The target is a Knr4/Smi1-like domain-containing protein from Hymenobacter.

Target sequence: MKAELITRLRRFLAQHKLFGGQPATEAQLAGAEQGLGVRFEADYRQFMALFGGSYVGVPVYGFNNCAMLPDTTVVGLTLDLRAAYRPQDRWPVLERSYVVSMTGSGDPIIINAQGLVVVFYHDCEQEDVLAATFQELIEQNLPD

Starting binder: MESRKEKLERIAEAIKKIEGGEDFYKAFKKKLKKYSSSGDEDDDEAFYSLLDFLQALIMKLIKKNQ

Predicted starting complex, target first:
Amino acid sequence: MKAELITRLRRFLAQHKLFGGQPATEAQLAGAEQGLGVRFEADYRQFMALFGGSYVGVPVYGFNNCAMLPDTTVVGLTLDLRAAYRPQDRWPVLERSYVVSMTGSGDPIIINAQGLVVVFYHDCEQEDVLAATFQELIEQNLPD
Amino acid sequence: MESRKEKLERIAEAIKKIEGGEDFYKAFKKKLKKYSSSGDEDDDEAFYSLLDFLQALIMKLIKKNQ
């Protein structure tokens, strides 16, 4: 992530201490990558290493989530949604992706193998690219 | 482990700590009672909708107090 964005995030989370999680350890990150069969996109990985699961205008699931989020990890959330979607092959890309957020309609937001941030609108079963990188997703949602 | 109702209630307690939040907390508690009396804790759409509403409400209160 750009140094300017990290500074904005630190300022936001310092002002709103209930919204910031705790830094993920390297063991948590590596264990999750192994358990999910993915490599985390670099900005998401750095975000987790700095802030953990945080609410930054959008819920970001990870590890050591802040009090403003459910305690569900990115691992638990991803495995649950893979299991829910697999029986009817609703969204095959999910098997090689990880769920970092959810919409208010219950639509999963993933980062795919190419590092794109993608939402699956479960009612119409259509996907849409929300951002080219995790950093771009955060820039679009972080309040000023 | 926390149930989904318990998670929403714990998060909603943060509203009480925000200036001007008491009326919103009371209103949210009514929604939470309706959610729990429906008996469908496993309904993902209902849970994430209520969670999103709660998070958006907290953000609105924080902006109002800046």

Nothing here is measured at the bench; the structures and the effects on binding are all computational predictions.

## Design 1: I58M/M59I

The way I read the prediction, I58M/M59I is a large loss for binding relative to the starting design. Both positions lie in the binder's third helix, where I58 rests against target F19 and M68, and M59 against target F19, Y55 and P143. The variant cannot be placed reliably on the target. Both side chains remain hydrophobic, so I suspect shape matters here, though I cannot separate the two changes. The starting design remains the current lead.

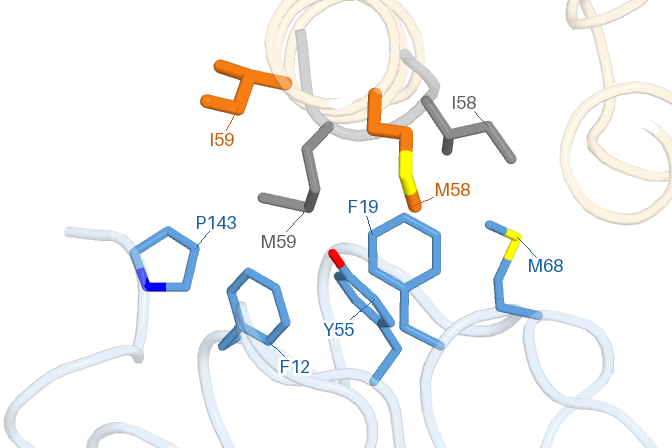
I58M/M59I near target F12, F19, Y55, M68 and P143, with old side chains in gray, new ones in orange and target residues in blue. Throughout, dashed lines are the polar contacts of just the one model drawn; only those that persist from model to model count as bonds in the text.

## Design 2: F47I/D52S/A56N

Computed against the current lead, F47I/D52S/A56N comes out strongly negative for binding. Along the lead's third helix, F47 lies against target P70, D52 meets target G104, and A56 just grazes target Y55. The variant has no dependable binding position, so any of the three could be responsible, and none is kept.

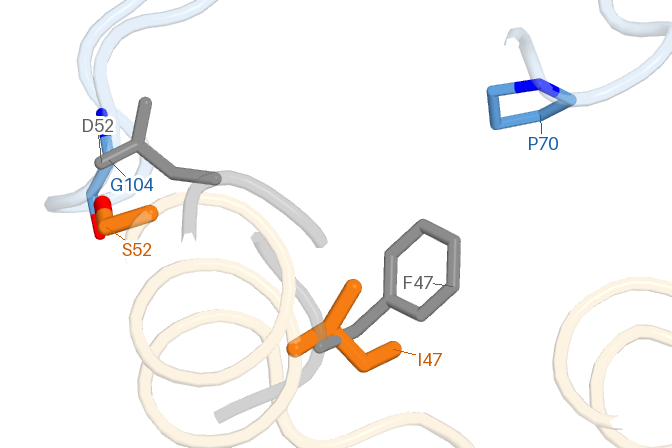
F47I and D52S laid onto the earlier design's pose, with target P70 and G104.

## Design 3: R10N/I15L

The R10N/I15L variant is expected to gain affinity for the target. In helix 1, R10 hydrogen-bonds to the backbone of target A67, whereas N10 makes no lasting contact, and neither residue at binder position 15 does either. Nearby, binder K7 gains hydrogen bonds to the backbone of target A67 and L69, while binder I11 loses target L69. The lysine may be taking over the arginine's role as a donor to backbone carbonyls, but I15L could also contribute from within the binder. Both changes carry forward.

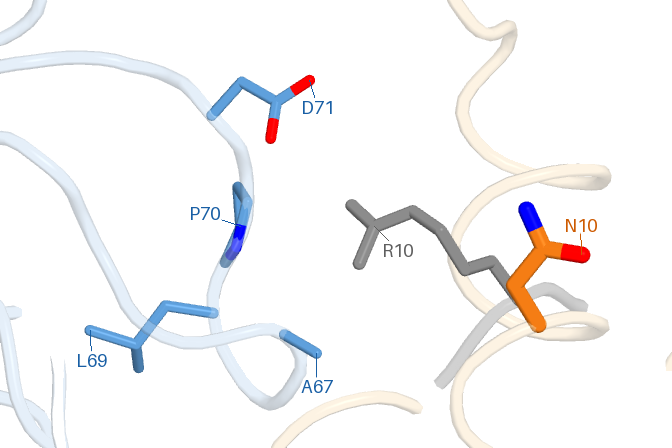
R10N beside target A67, L69, P70 and D71.

## Design 4: K7L/L51V

Judged against the current lead, the K7L/L51V variant's predicted hold on the target is far looser. Besides its backbone hydrogen bonds, K7 in helix 1 touches target P70 and forms a salt bridge with target D71. L51 in helix 3 leans on the same proline. Leucine cannot make those polar bonds and valine has less reach, so either change might explain why no convincing complex emerges. Both are dropped.

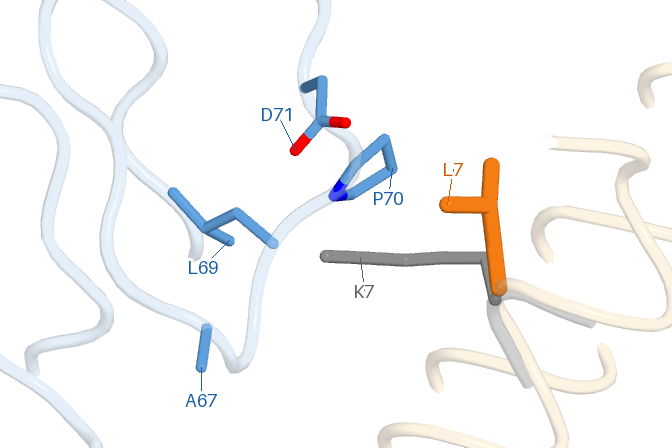
K7L laid onto the earlier design's pose, with target A67, L69, P70 and D71.

## Design 5: M59F

In our calculations, M59F is predicted to weaken binding sharply. In the current lead, this helix 3 methionine nestles among target F12, F19, Y55 and P143. Phenylalanine keeps those partners and adds target G57, so the contacts alone do not explain the loss. My guess is that a flexible chain fits this aromatic patch better than a rigid ring does. Methionine stays.

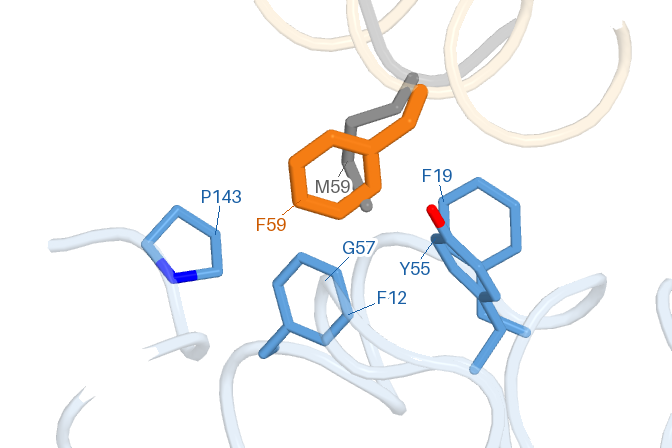
M59F among target F12, F19, Y55, G57 and P143.

## Design 6: I62F/K63Y

As modelled, the I62F/K63Y variant binds the target much worse. Near the end of helix 3, I62 brushes target H16 and F19, and K63 only just reaches target P143. With two aromatic rings there, the binder's placement becomes uncertain. The added bulk may be hard to accommodate, though I cannot assign that to either ring. The current lead stands.

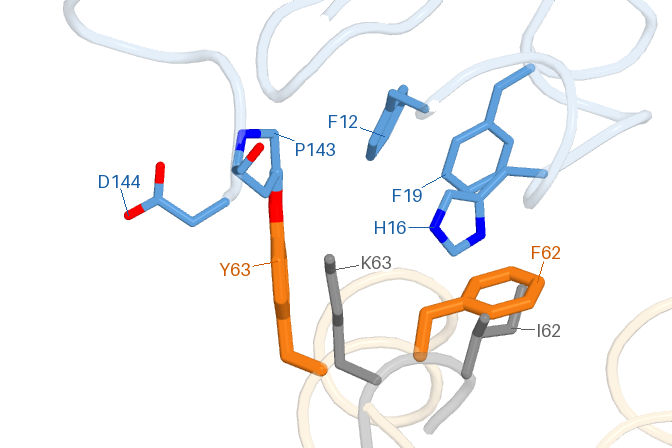
I62F/K63Y near target F12, H16, F19, P143 and D144.

## Design 7: A14I

As I see it, A14I is a predicted gain for binding. The helix 1 alanine makes only glancing contact with target L18, while isoleucine settles against target A67 and M68. Its neighbours adjust: binder I11 picks up target L69 and P70, binder K7 trades its backbone hydrogen bonds for one to target T72, and binder F47 loses target P70. The larger hydrophobic side chain probably fills space that alanine leaves open. A14I joins the current lead.

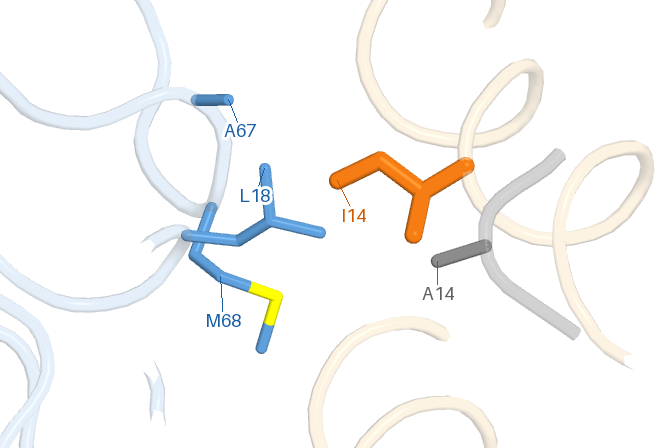
A14I beside target L18, A67 and M68.

## Design 8: S49D

Set against the current lead, S49D gives a computed outcome that is strongly negative for binding. S49 in helix 3 forms a backbone-to-backbone hydrogen bond with target G104, and the aspartate variant has no trustworthy placement. That bond does not use the side chain, but it brings the two chains close, and I suspect a larger, charged group is poorly tolerated there. Serine is retained.

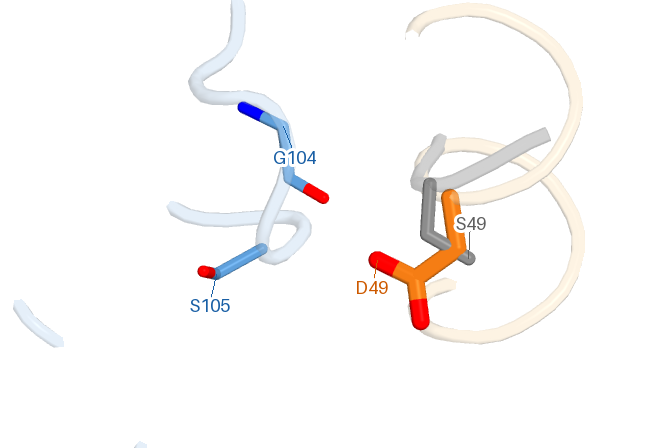
S49D laid onto the earlier design's pose, with target G104 and S105.

## Design 9: I11S/I58W

The I11S/I58W variant is expected to lose a great deal of affinity. I11 in helix 1 covers target M68, L69 and P70, and I58 in helix 3 also meets target M68. The variant finds no well-defined position. Serine removes hydrophobic surface and tryptophan adds considerable bulk, so either could spoil the fit around that methionine. Neither goes forward.

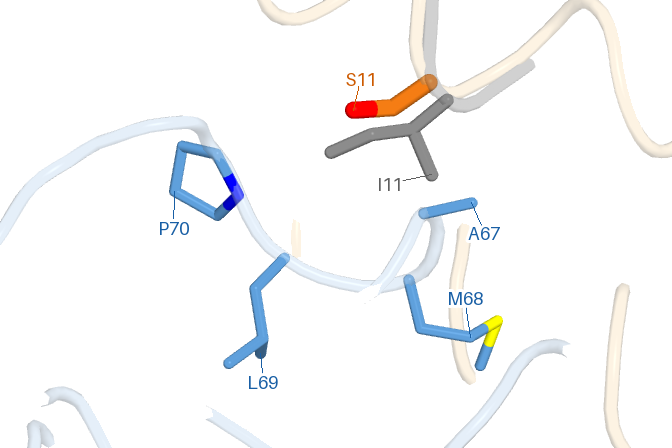
I11S laid onto the earlier design's pose, with target A67, M68, L69 and P70.

## Design 10: I11L

Compared with the current lead, the I11L variant has a firmer modelled hold on the target. Leucine keeps target M68 but gives up L69 and P70, and binder I14 loses target A67 and M68. Meanwhile, binder K7 leaves target T72, regains its hydrogen bonds to the backbone of target A67 and L69, and lies against the latter. Moving the side chain's branch point may let helix 1 sit more comfortably, despite the lost packing. I11L is kept.

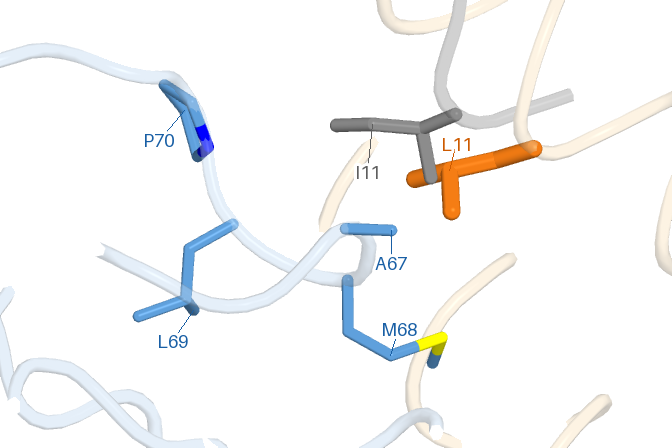
I11L beside target A67, M68, L69 and P70.

## Design 11: L11E/Y48I/K63I

Our calculations predict that L11E/Y48I/K63I greatly weakens binding. In the current lead, L11 touches target M68. On helix 3, Y48 lies over target M102 and G106, while K63 contacts target P143 and hydrogen-bonds to the backbone of target D144. The variant yields no reliable complex. A charge beside a methionine, a missing aromatic ring and a lost hydrogen bond are all plausible causes, and all three changes are discarded.

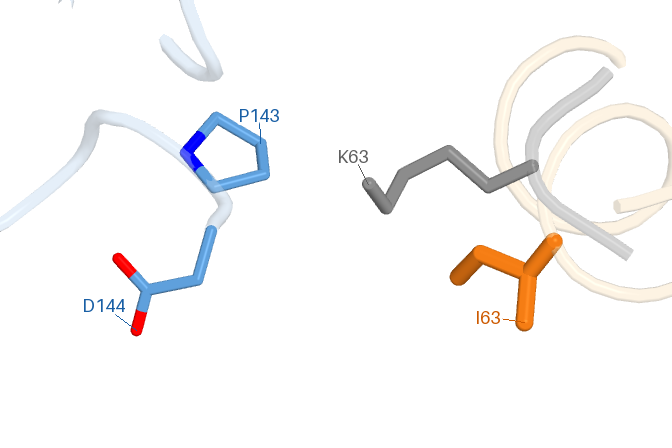
K63I laid onto the earlier design's pose, with target P143 and D144.

## Design 12: A56K/I62V

The A56K/I62V variant is predicted to bind the target better. In helix 3, K56 merely skims target Y55, as the alanine does, while shortening I62 to valine shifts its contact from target F19 to H16. A smaller residue may suit this edge, or the lysine may complement the target's net negative charge, but the design does not distinguish them. Both enter the current lead.

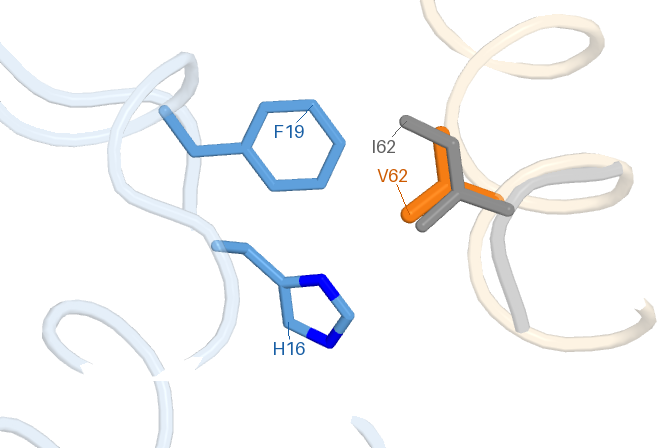
I62V beside target H16 and F19.

## Design 13: N10R/K63L

To my eye, the prediction for N10R/K63L is essentially a non-event for binding. Unlike N10, binder R10 hydrogen-bonds to the backbone of target A67 and L69, but binder K7 loses those same bonds, and binder E2 loses a backbone hydrogen bond to target D71. In helix 3, L63 keeps the lysine's contact with target P143 and adds H16. It looks like one donor replacing another, with little net benefit. The current lead is unchanged.

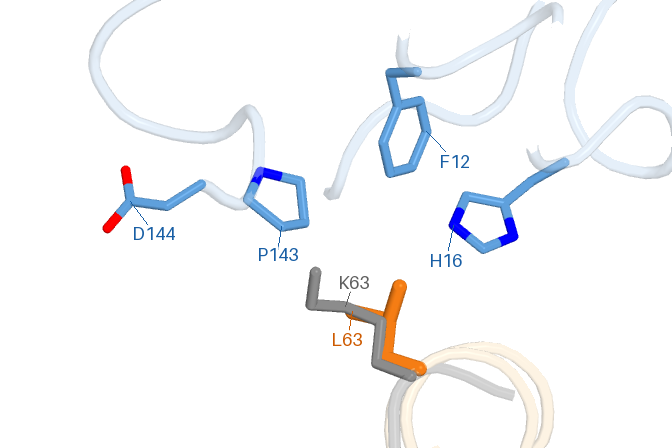
K63L near target F12, H16, P143 and D144.

## Design 14: F47Y

Computed against the current lead, F47Y is about flat for binding. F47 in helix 3 again rests on target P70 in the lead, whereas tyrosine touches it only lightly. The added hydroxyl finds no evident partner and seems to cost little. Phenylalanine stays.

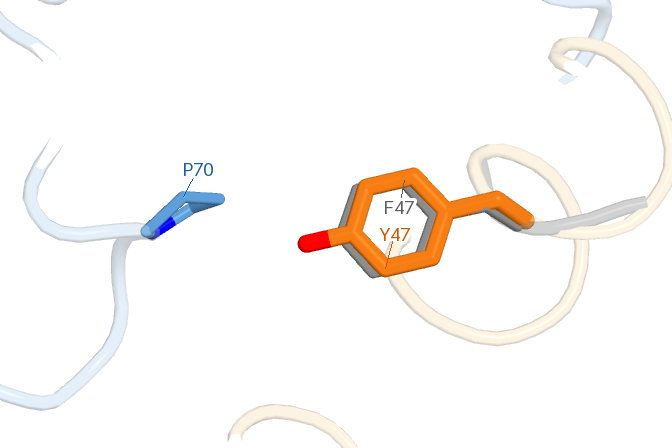
F47Y beside target P70.

## Design 15: K7T/N10R/K29M

The K7T/N10R/K29M variant is expected to gain affinity. In helix 1, T7 keeps contact with target P70, while R10 takes over the lysine's hydrogen bonds to the backbone of target A67 and L69. Position 29, in helix 2, has no persistent target contact before or after. Binder E2 gains packing against target D71, and binder I14 moves from target L18 to A67. Together with designs 3 and 13, this suggests that the site prefers one long, positive donor to two competing ones, although no change is isolated. All three carry forward.

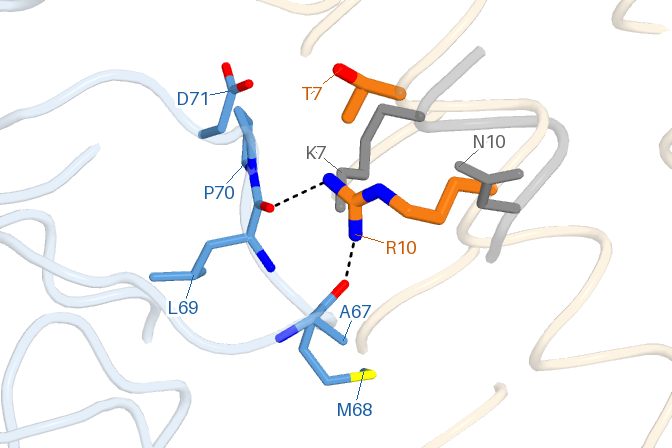
K7T and N10R beside target A67, M68, L69, P70 and D71.

## Design 16: M1K/S49T/D52I

Judged against the current lead, the M1K/S49T/D52I variant's predicted hold is looser. At the binder's N-terminus, M1 rests on target T72, whereas K1 only grazes target D71. In helix 3, T49 loses the serine's backbone bond to target G104 and just brushes S105, while I52 extends the aspartate's contact with target G104 to M102 and T103. Binder E45 moves from target S105 to a hydrogen bond with H122, binder Y48 loses target G106, and binder E2 loses its packing against target D71. The new contacts may not repay the disturbed fit along this glycine-rich stretch. None of the changes is kept.

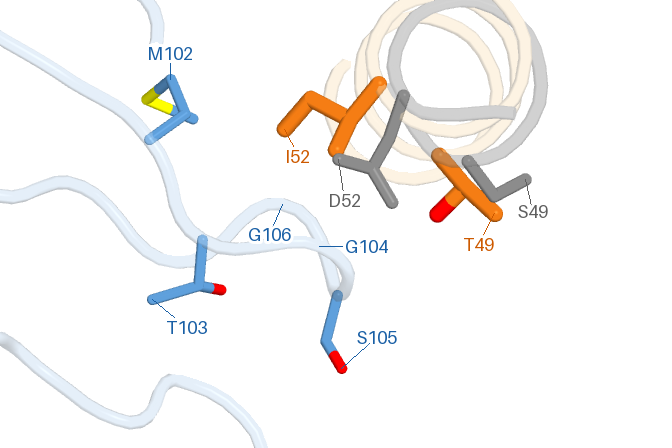
S49T and D52I beside target M102, T103, G104, S105 and G106.

## The resulting binder

Design 15 is the best overall, with a confidently modelled interface and far better predicted binding than the start. It carries K7T/I11L/A14I/I15L/K29M/A56K/I62V, with position 10 back at its original arginine.

Final binder: MESRKETLERLAEILKKIEGGEDFYKAFMKKLKKYSSSGDEDDDEAFYSLLDFLQKLIMKLVKKNQ

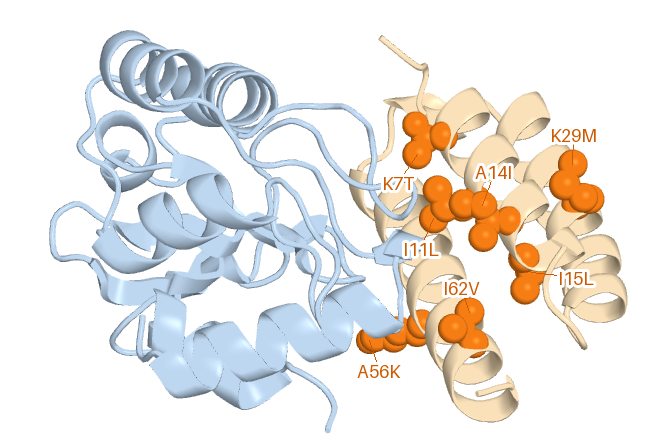
The whole final complex, with the target in pale blue, the binder in pale orange and side chains that differ from the start as orange spheres.

## What this target wants

On binder helix 1, the predictions favor one long donor, K7 or R10, for the backbone of target A67 and L69. Beside it they favor aliphatic side chains: L11 and I14 are the two gains traced to single changes.

On helix 3, the favored designs keep F47 and L51 against target P70, Y48 over target M102 and G106, and S49 and D52 beside target G104. Tyrosine serves about as well at binder position 47. Further along, binder Q55, never varied, hydrogen-bonds to the backbone of target M68, and binder I58 and M59 cover the hydrophobic patch around target F19. Binder V62 and K63 finish the edge at target H16 and P143.

The clearest things to avoid, by these predictions, are aspartate at binder position 49 and phenylalanine at 59. Polar residues at 11 and large aromatics at 58, 62 or 63 also look unfavorable, though that evidence comes only from combined changes.